Q: The target is the regulatory protein BlaI from Roseburia, possibly just one domain of it: MKNIELSACEEMIMTIIWNNEAELDLAAVMTQTNERYHTAWKPQTVSTFLARAKKKGFLASYQKGRYSYYQPLVSKEEYRKMKLLALLTQFYDNDREAMKKDIMA

The starting nanobody is: EVQLVESGGGLVQPGGSLRLSCVGSGRISDFRYTGWYRQAPGQEPEFLARILSSGRTFYADSVKGRFTISRDLAKSTVYLQMDYLKPEDTAVYYCNAGEYGGAAEAWGQGTQVTVSS

Computed backbone of the complex, before any changes:
Amino acid sequence: MKNIELSACEEMIMTIIWNNEAELDLAAVMTQTNERYHTAWKPQTVSTFLARAKKKGFLASYQKGRYSYYQPLVSKEEYRKMKLLALLTQFYDNDREAMKKDIMA
Amino acid sequence: EVQLVESGGGLVQPGGSLRLSCVGSGRISDFRYTGWYRQAPGQEPEFLARILSSGRTFYADSVKGRFTISRDLAKSTVYLQMDYLKPEDTAVYYCNAGEYGGAAEAWGQGTQVTVSS
Repeated sequence: MKNIELSACEEMIMTIIWNNEAELDLAAVMTQTNERYHTAWKPQTVSTFLARAKKKGFLASYQKGRYSYYQPLVSKEEYRKMKLLALLTQFYDNDREAMKKDIMA
Repeated sequence: EVQLVESGGGLVQPGGSLRLSCVGSGRISDFRYTGWYRQAPGQEPEFLARILSSGRTFYADSVKGRFTISRDLAKSTVYLQMDYLKPEDTAVYYCNAGEYGGAAEAWGQGTQVTVSS
């Protein structure tokens, strides 16, 4: 067993969702992701990444009228801590002081 | 540091039911959430259900209406009730939990569920 991780593309759409207090539908996620990251993703591409994030347990969707809206199941703060621990384990051999030194440099 | 142990898997016919249990070596109240995933051979893990410390629940679309997550805090146990089982539900089922103050998830070893006629 190993921890479930988001891909780089999935992290991009999750970042858009986390930074928005308002509910976002697919079109809003697509538009804001393309603007922030200078991509030209189509709705099918964004839908694929949203579905993967849902399957991984980071995101849920719900229906509001004709459109699906997205809600994170893991907070941005929780995800940041997961990533920091992964870096600490993989690249610092659990040496927190070494990691702190790199951050403070 | 916390160990999770799943049980309740087995062989069941299509349309049948099973209840999976996940017992923690510590207190489940020490986690922000507990949940269930499954993994079939050659597939990536699939999220099924989650229950937060508040008691709120979330379900994957693929199991909504058929699976129910619940818990018994006194027994440090989380349950997954699985109804109307299909051959496509055949997988190893894992429970997990997210710890307070850390990013690491605790995972169980898994319990096999096989749905076949």

Where does it sit?

A: It covers the target's N-terminus and neighboring helices and loops. All structures and outcomes here are computed, not measured, with binding judged from predicted interfaces. Binder Y37, P45 and W107 lie against target I4, binder F47 pairs backbones with target K55, and binder D61 forms a salt bridge with target K54.

Q: What does the binder variant R50Q+F58I do?

A: In CDR2, R50 hydrogen-bonds to the backbone of target G57, and binder F58 rests on target L73. The variant scores far below the starting design and yields no reliable pose. Losing either contact could be responsible.

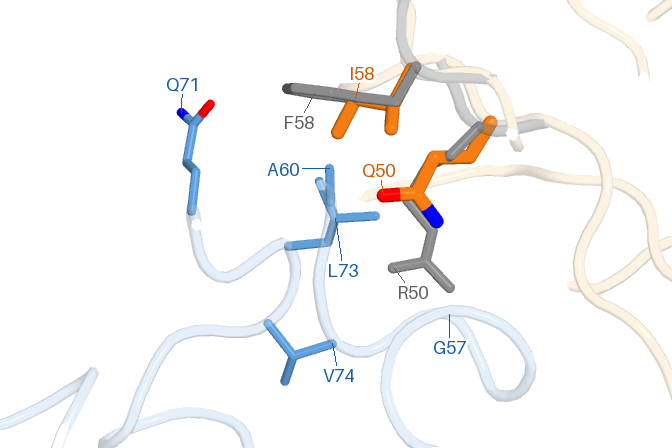
R50Q+F58I is overlaid on the earlier pose near target G57 and L73, with old side chains gray, new ones orange and target residues blue. Throughout, dashed lines are the polar contacts of just the one model drawn; the text goes by what most predictions agree on, which may be fewer bonds.

Q: What about Y33F+Y100F?

A: Neither Y33 in CDR1 nor Y100 in CDR3 touches the target consistently. The pair is predicted to strengthen binding and becomes the parent sequence. F33 stays unengaged, while F100 settles against target V74 and E78. Binder R32 stops packing against that glutamate but keeps their salt bridge. Dropping the hydroxyl may suit this partly nonpolar patch, though neither mutation is tested alone.

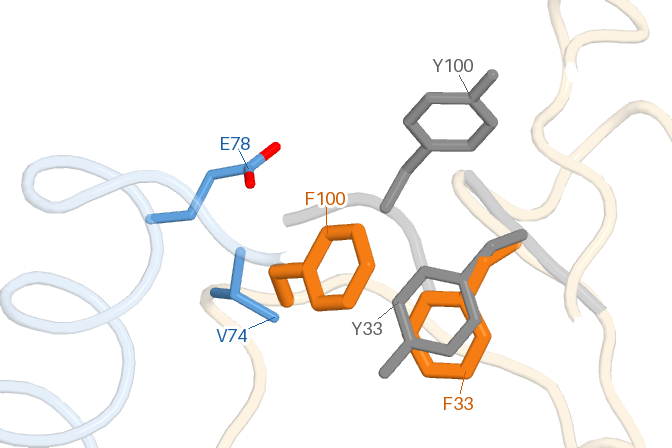
Y33F+Y100F is shown with target V74 and E78.

Q: And F100L+A104D?

A: F100 lies against target V74 and E78, and its CDR3 neighbor A104 grazes target N3. This variant underperforms in silico. D104 hydrogen-bonds to target N3 and binder A103 reaches target L85, but L100 has no lasting contact. The gains may not repay the lost ring.

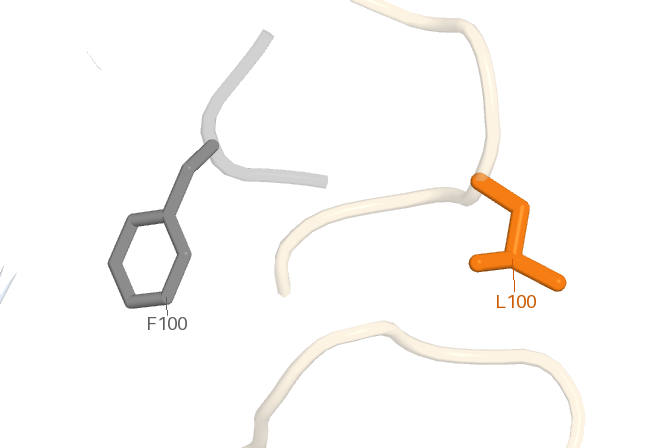
F100L is shown with no target residue near enough to draw.

Q: How does R50Y+F100V fare?

A: It replaces the arginine bonded to target G57 and the ring on target V74 and E78. It is predicted to weaken binding greatly. No dependable pose emerges, so disruption of both contacts is only a plausible explanation.

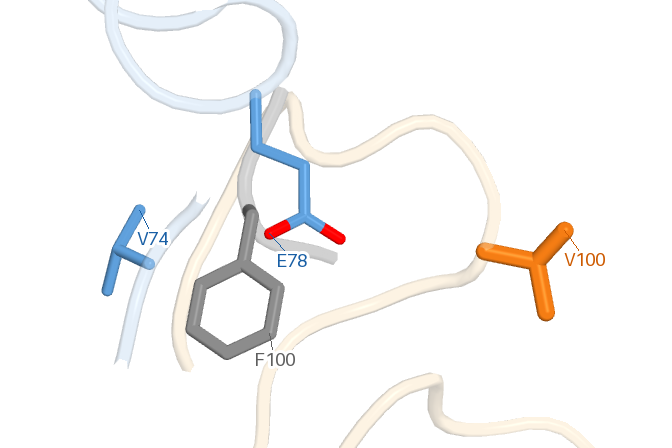
F100V is overlaid on the earlier pose beside target V74 and E78.

Q: What happens with R32S+R50V?

A: R32 in CDR1 pairs with target E78, and R50 bonds to target G57. The variant scores far below the parent sequence and cannot be placed with confidence. Short, uncharged side chains presumably reproduce neither interaction.

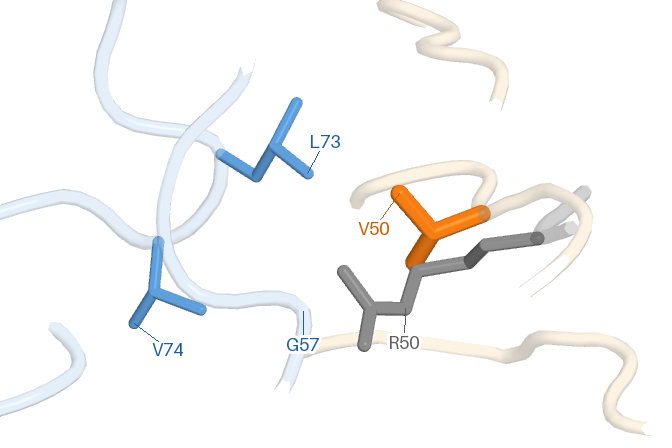
R50V is shown with target G57, L73 and V74.

Q: And R50W+A103N?

A: R50 holds the backbone of target G57, while A103 only brushes target N3. The pair is predicted to be harmful. Yet W50 lies across target G57, L73 and V74, and N103 hydrogen-bonds to target N3 and touches target M82. Binder G102 also pairs backbones with target I4. These additions may not make up for arginine's hydrogen bond.

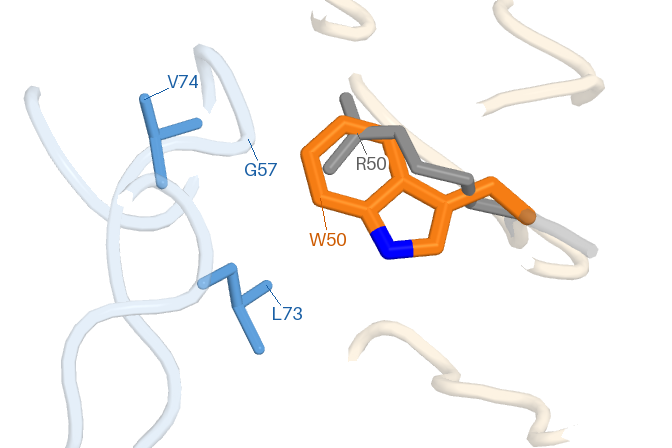
R50W appears beside target G57, L73 and V74.

Q: What does F100Y+G101F do?

A: F100 contacts target V74 and E78, while G101 skims target E78, K81, M82 and L85. The variant scores about level with the parent sequence, which is retained. Y100 moves to target K81, M82 and L85, and F101 covers target F58 and V74, apparently an even exchange of packing.

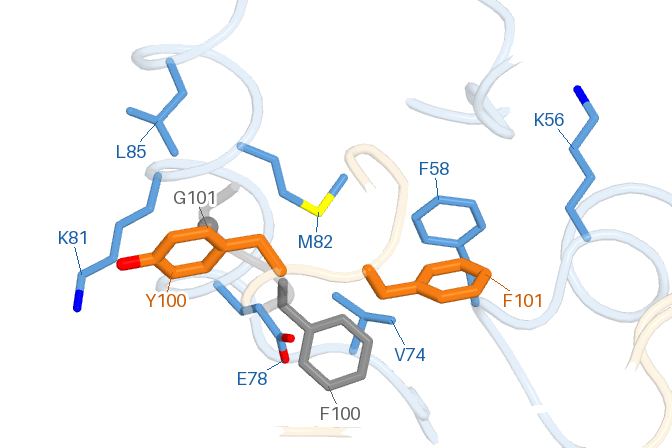
F100Y+G101F is shown with target F58, V74, K81, M82 and L85.

Q: What about R32H+A104L?

A: R32 makes the salt bridge to target E78, and A104 lightly touches target N3. The mutations are predicted to destabilize the complex. H32 hydrogen-bonds to target E78, and L104 finds no regular partner. Losing the charge pair might matter, but the leucine could equally be responsible.

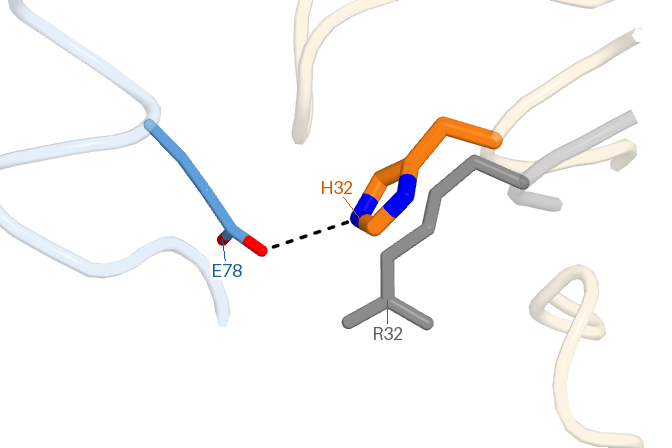
R32H appears beside target E78.

Q: And R32Y+A103Y?

A: R32 again starts paired with target E78, with A103 grazing target N3. The change is predicted to be harmless but no improvement. Y32 packs against and hydrogen-bonds to target E78, which binder F100 leaves, and Y103 contacts target N3, M82 and L85. Gains may offset losses here.

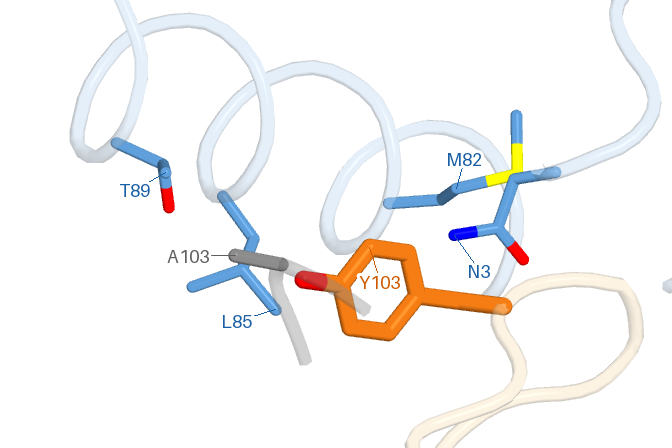
A103Y is shown with target N3, M82, L85 and T89.

Q: How about A103S+E105N?

A: Both sit by target N3: A103 brushes it, and the E105 backbone hydrogen-bonds to it. Predicted binding is essentially unchanged. S103 skims target L85, and N105 keeps the bond, probably because a main-chain contact can survive a different side chain.

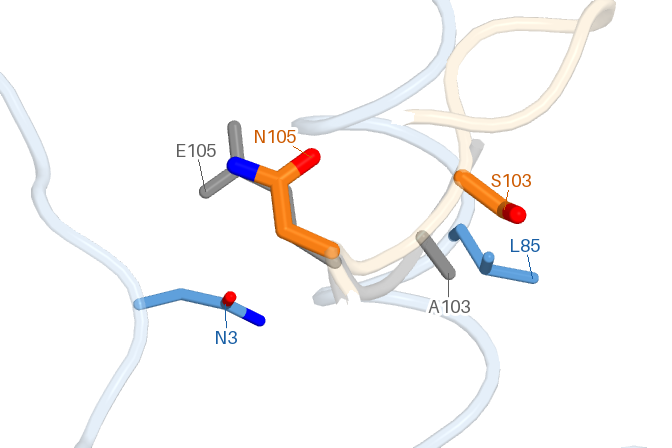
A103S+E105N appears with target N3 and L85.

Q: What does R32E+G101P do?

A: It reverses the charge facing target E78 and replaces the glycine skimming that helix. The variant scores about the same as the parent sequence. E32 disengages, and P101 takes over from F100 against target E78. The salt bridge therefore seems dispensable, at least alongside this proline.

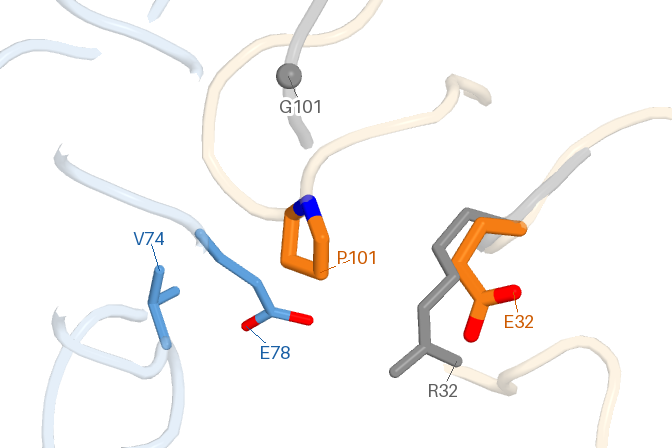
R32E+G101P is shown with target V74 and E78.

Q: And R32K+F100H?

A: Both original residues contact target E78, and F100 also meets target V74. The pair is neutral in silico. K32 keeps the salt bridge and adds packing, while H100 makes no persistent contact. Lysine may compensate, or the phenylalanine contacts may not be essential.

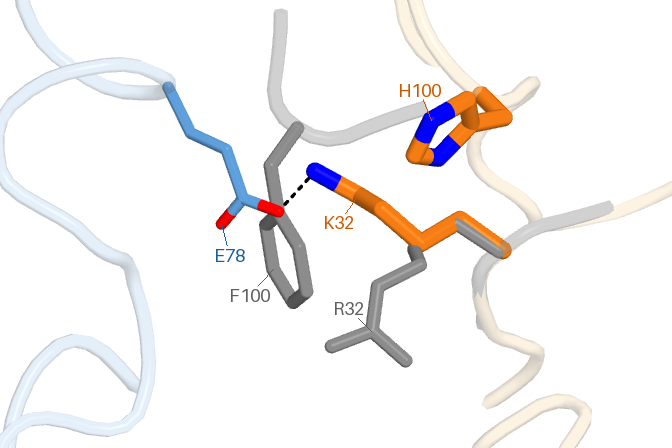
R32K+F100H appears beside target E78.

Q: What happens with R50S+G101I?

A: R50 bonds to target G57, and G101 skims the helix carrying target L85. The variant is predicted to weaken binding. S50 loses contact, and I101 only grazes target L85. Since position 101 has tolerated other residues, the missing arginine is the likelier cause.

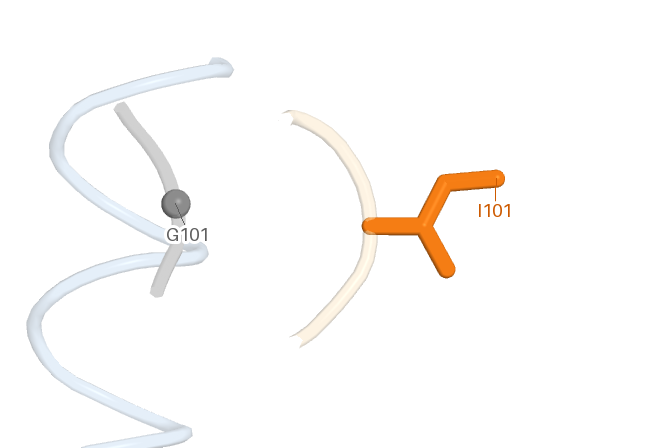
G101I is shown without any target residue in drawing range.

Q: What about G101M+E105S?

A: G101 lightly touches that same helix, and the E105 backbone bonds to target N3. The variant ties roughly with the parent sequence in silico. M101 reaches target F58 and V74 while S105 loses contact, so hydrophobic packing may balance the lost bond.

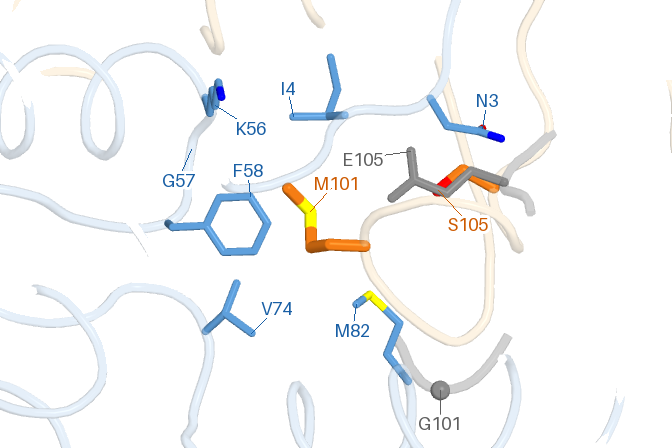
G101M+E105S is shown with target N3, I4, F58 and V74.

Q: And L52H+G102P?

A: L52 in CDR2 has no consistent partner, and G102 in CDR3 brushes target M82 and L85. The variant outperforms the parent sequence in silico and replaces it. H52 remains unengaged, but P102 rests on target F58 and V74 and pairs backbones with target I4. Binder F100 gains target M82, while binder A103 and A104 engage target N3. Proline may stiffen the loop in a fitting shape, although a contribution from L52H cannot be excluded.

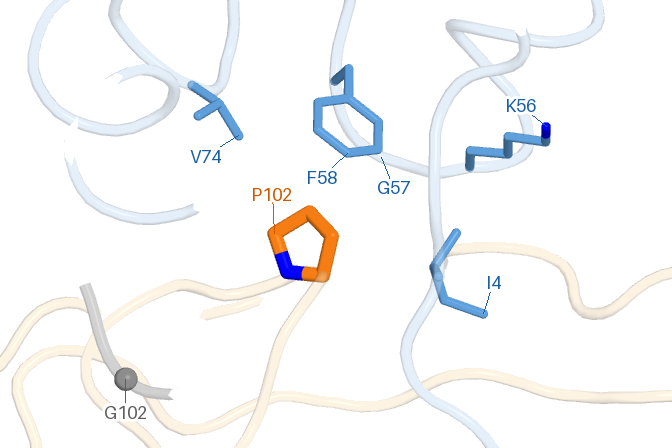
G102P is shown with target I4, K56, G57, F58 and V74.

Q: How does G98R+G101S fare?

A: Neither CDR3 glycine now contacts the target consistently. The variant scores below the parent sequence. R98 bonds to the backbone of target I4 and touches target M82, while S101 meets target L85 and hydrogen-bonds to target R96. However, P102 loses target I4, F58 and V74, suggesting that the loop rearranges unfavorably.

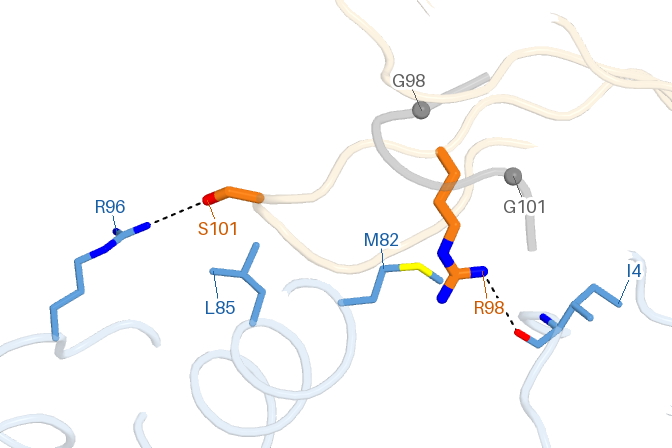
G98R+G101S appears with target I4, M82, L85 and R96.

Q: Which design comes out best overall?

A: Y33F+L52H+Y100F+G102P scores far above the start, with a moderately confident predicted interface. Its sequence is: EVQLVESGGGLVQPGGSLRLSCVGSGRISDFRFTGWYRQAPGQEPEFLARIHSSGRTFYADSVKGRFTISRDLAKSTVYLQMDYLKPEDTAVYYCNAGEFGPAAEAWGQGTQVTVSS

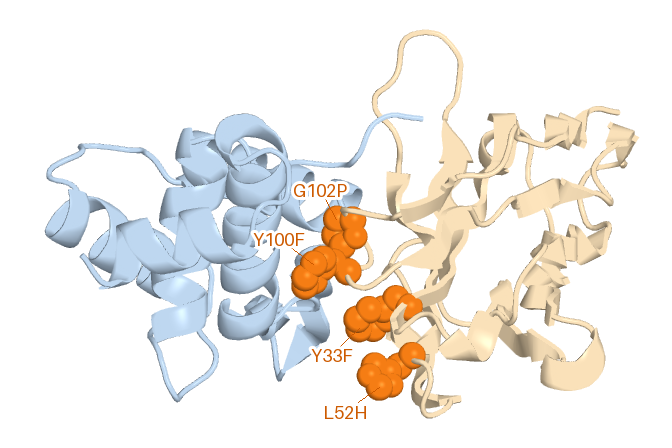
The whole final complex shows the target in pale blue and the binder in pale orange, with changed side chains as orange spheres.

Q: What does this target want from a binder?

A: The predictions favor framework rings at Y37, P45, Y94 and W107 around target M1 and I4, with binder F47 and F58 on target L73 and binder D61 paired with target K54. Most of these are never varied, so their value is inferred from contacts.

They also favor keeping R50 against the backbone of target G57. Every variant replacing it scores lower, although each carries a second mutation. Position 32, facing target E78, is more forgiving.

In CDR3, the preferred combination is phenylalanine at 100 along the target helix from E78 to L85, and proline at 102 against target F58 and V74, with loop backbone bonds to target N3 and I4. The predictions discourage trading the contacts of R50 or P102 for extra ones elsewhere, and variants with leucine or valine at 100 also score lower.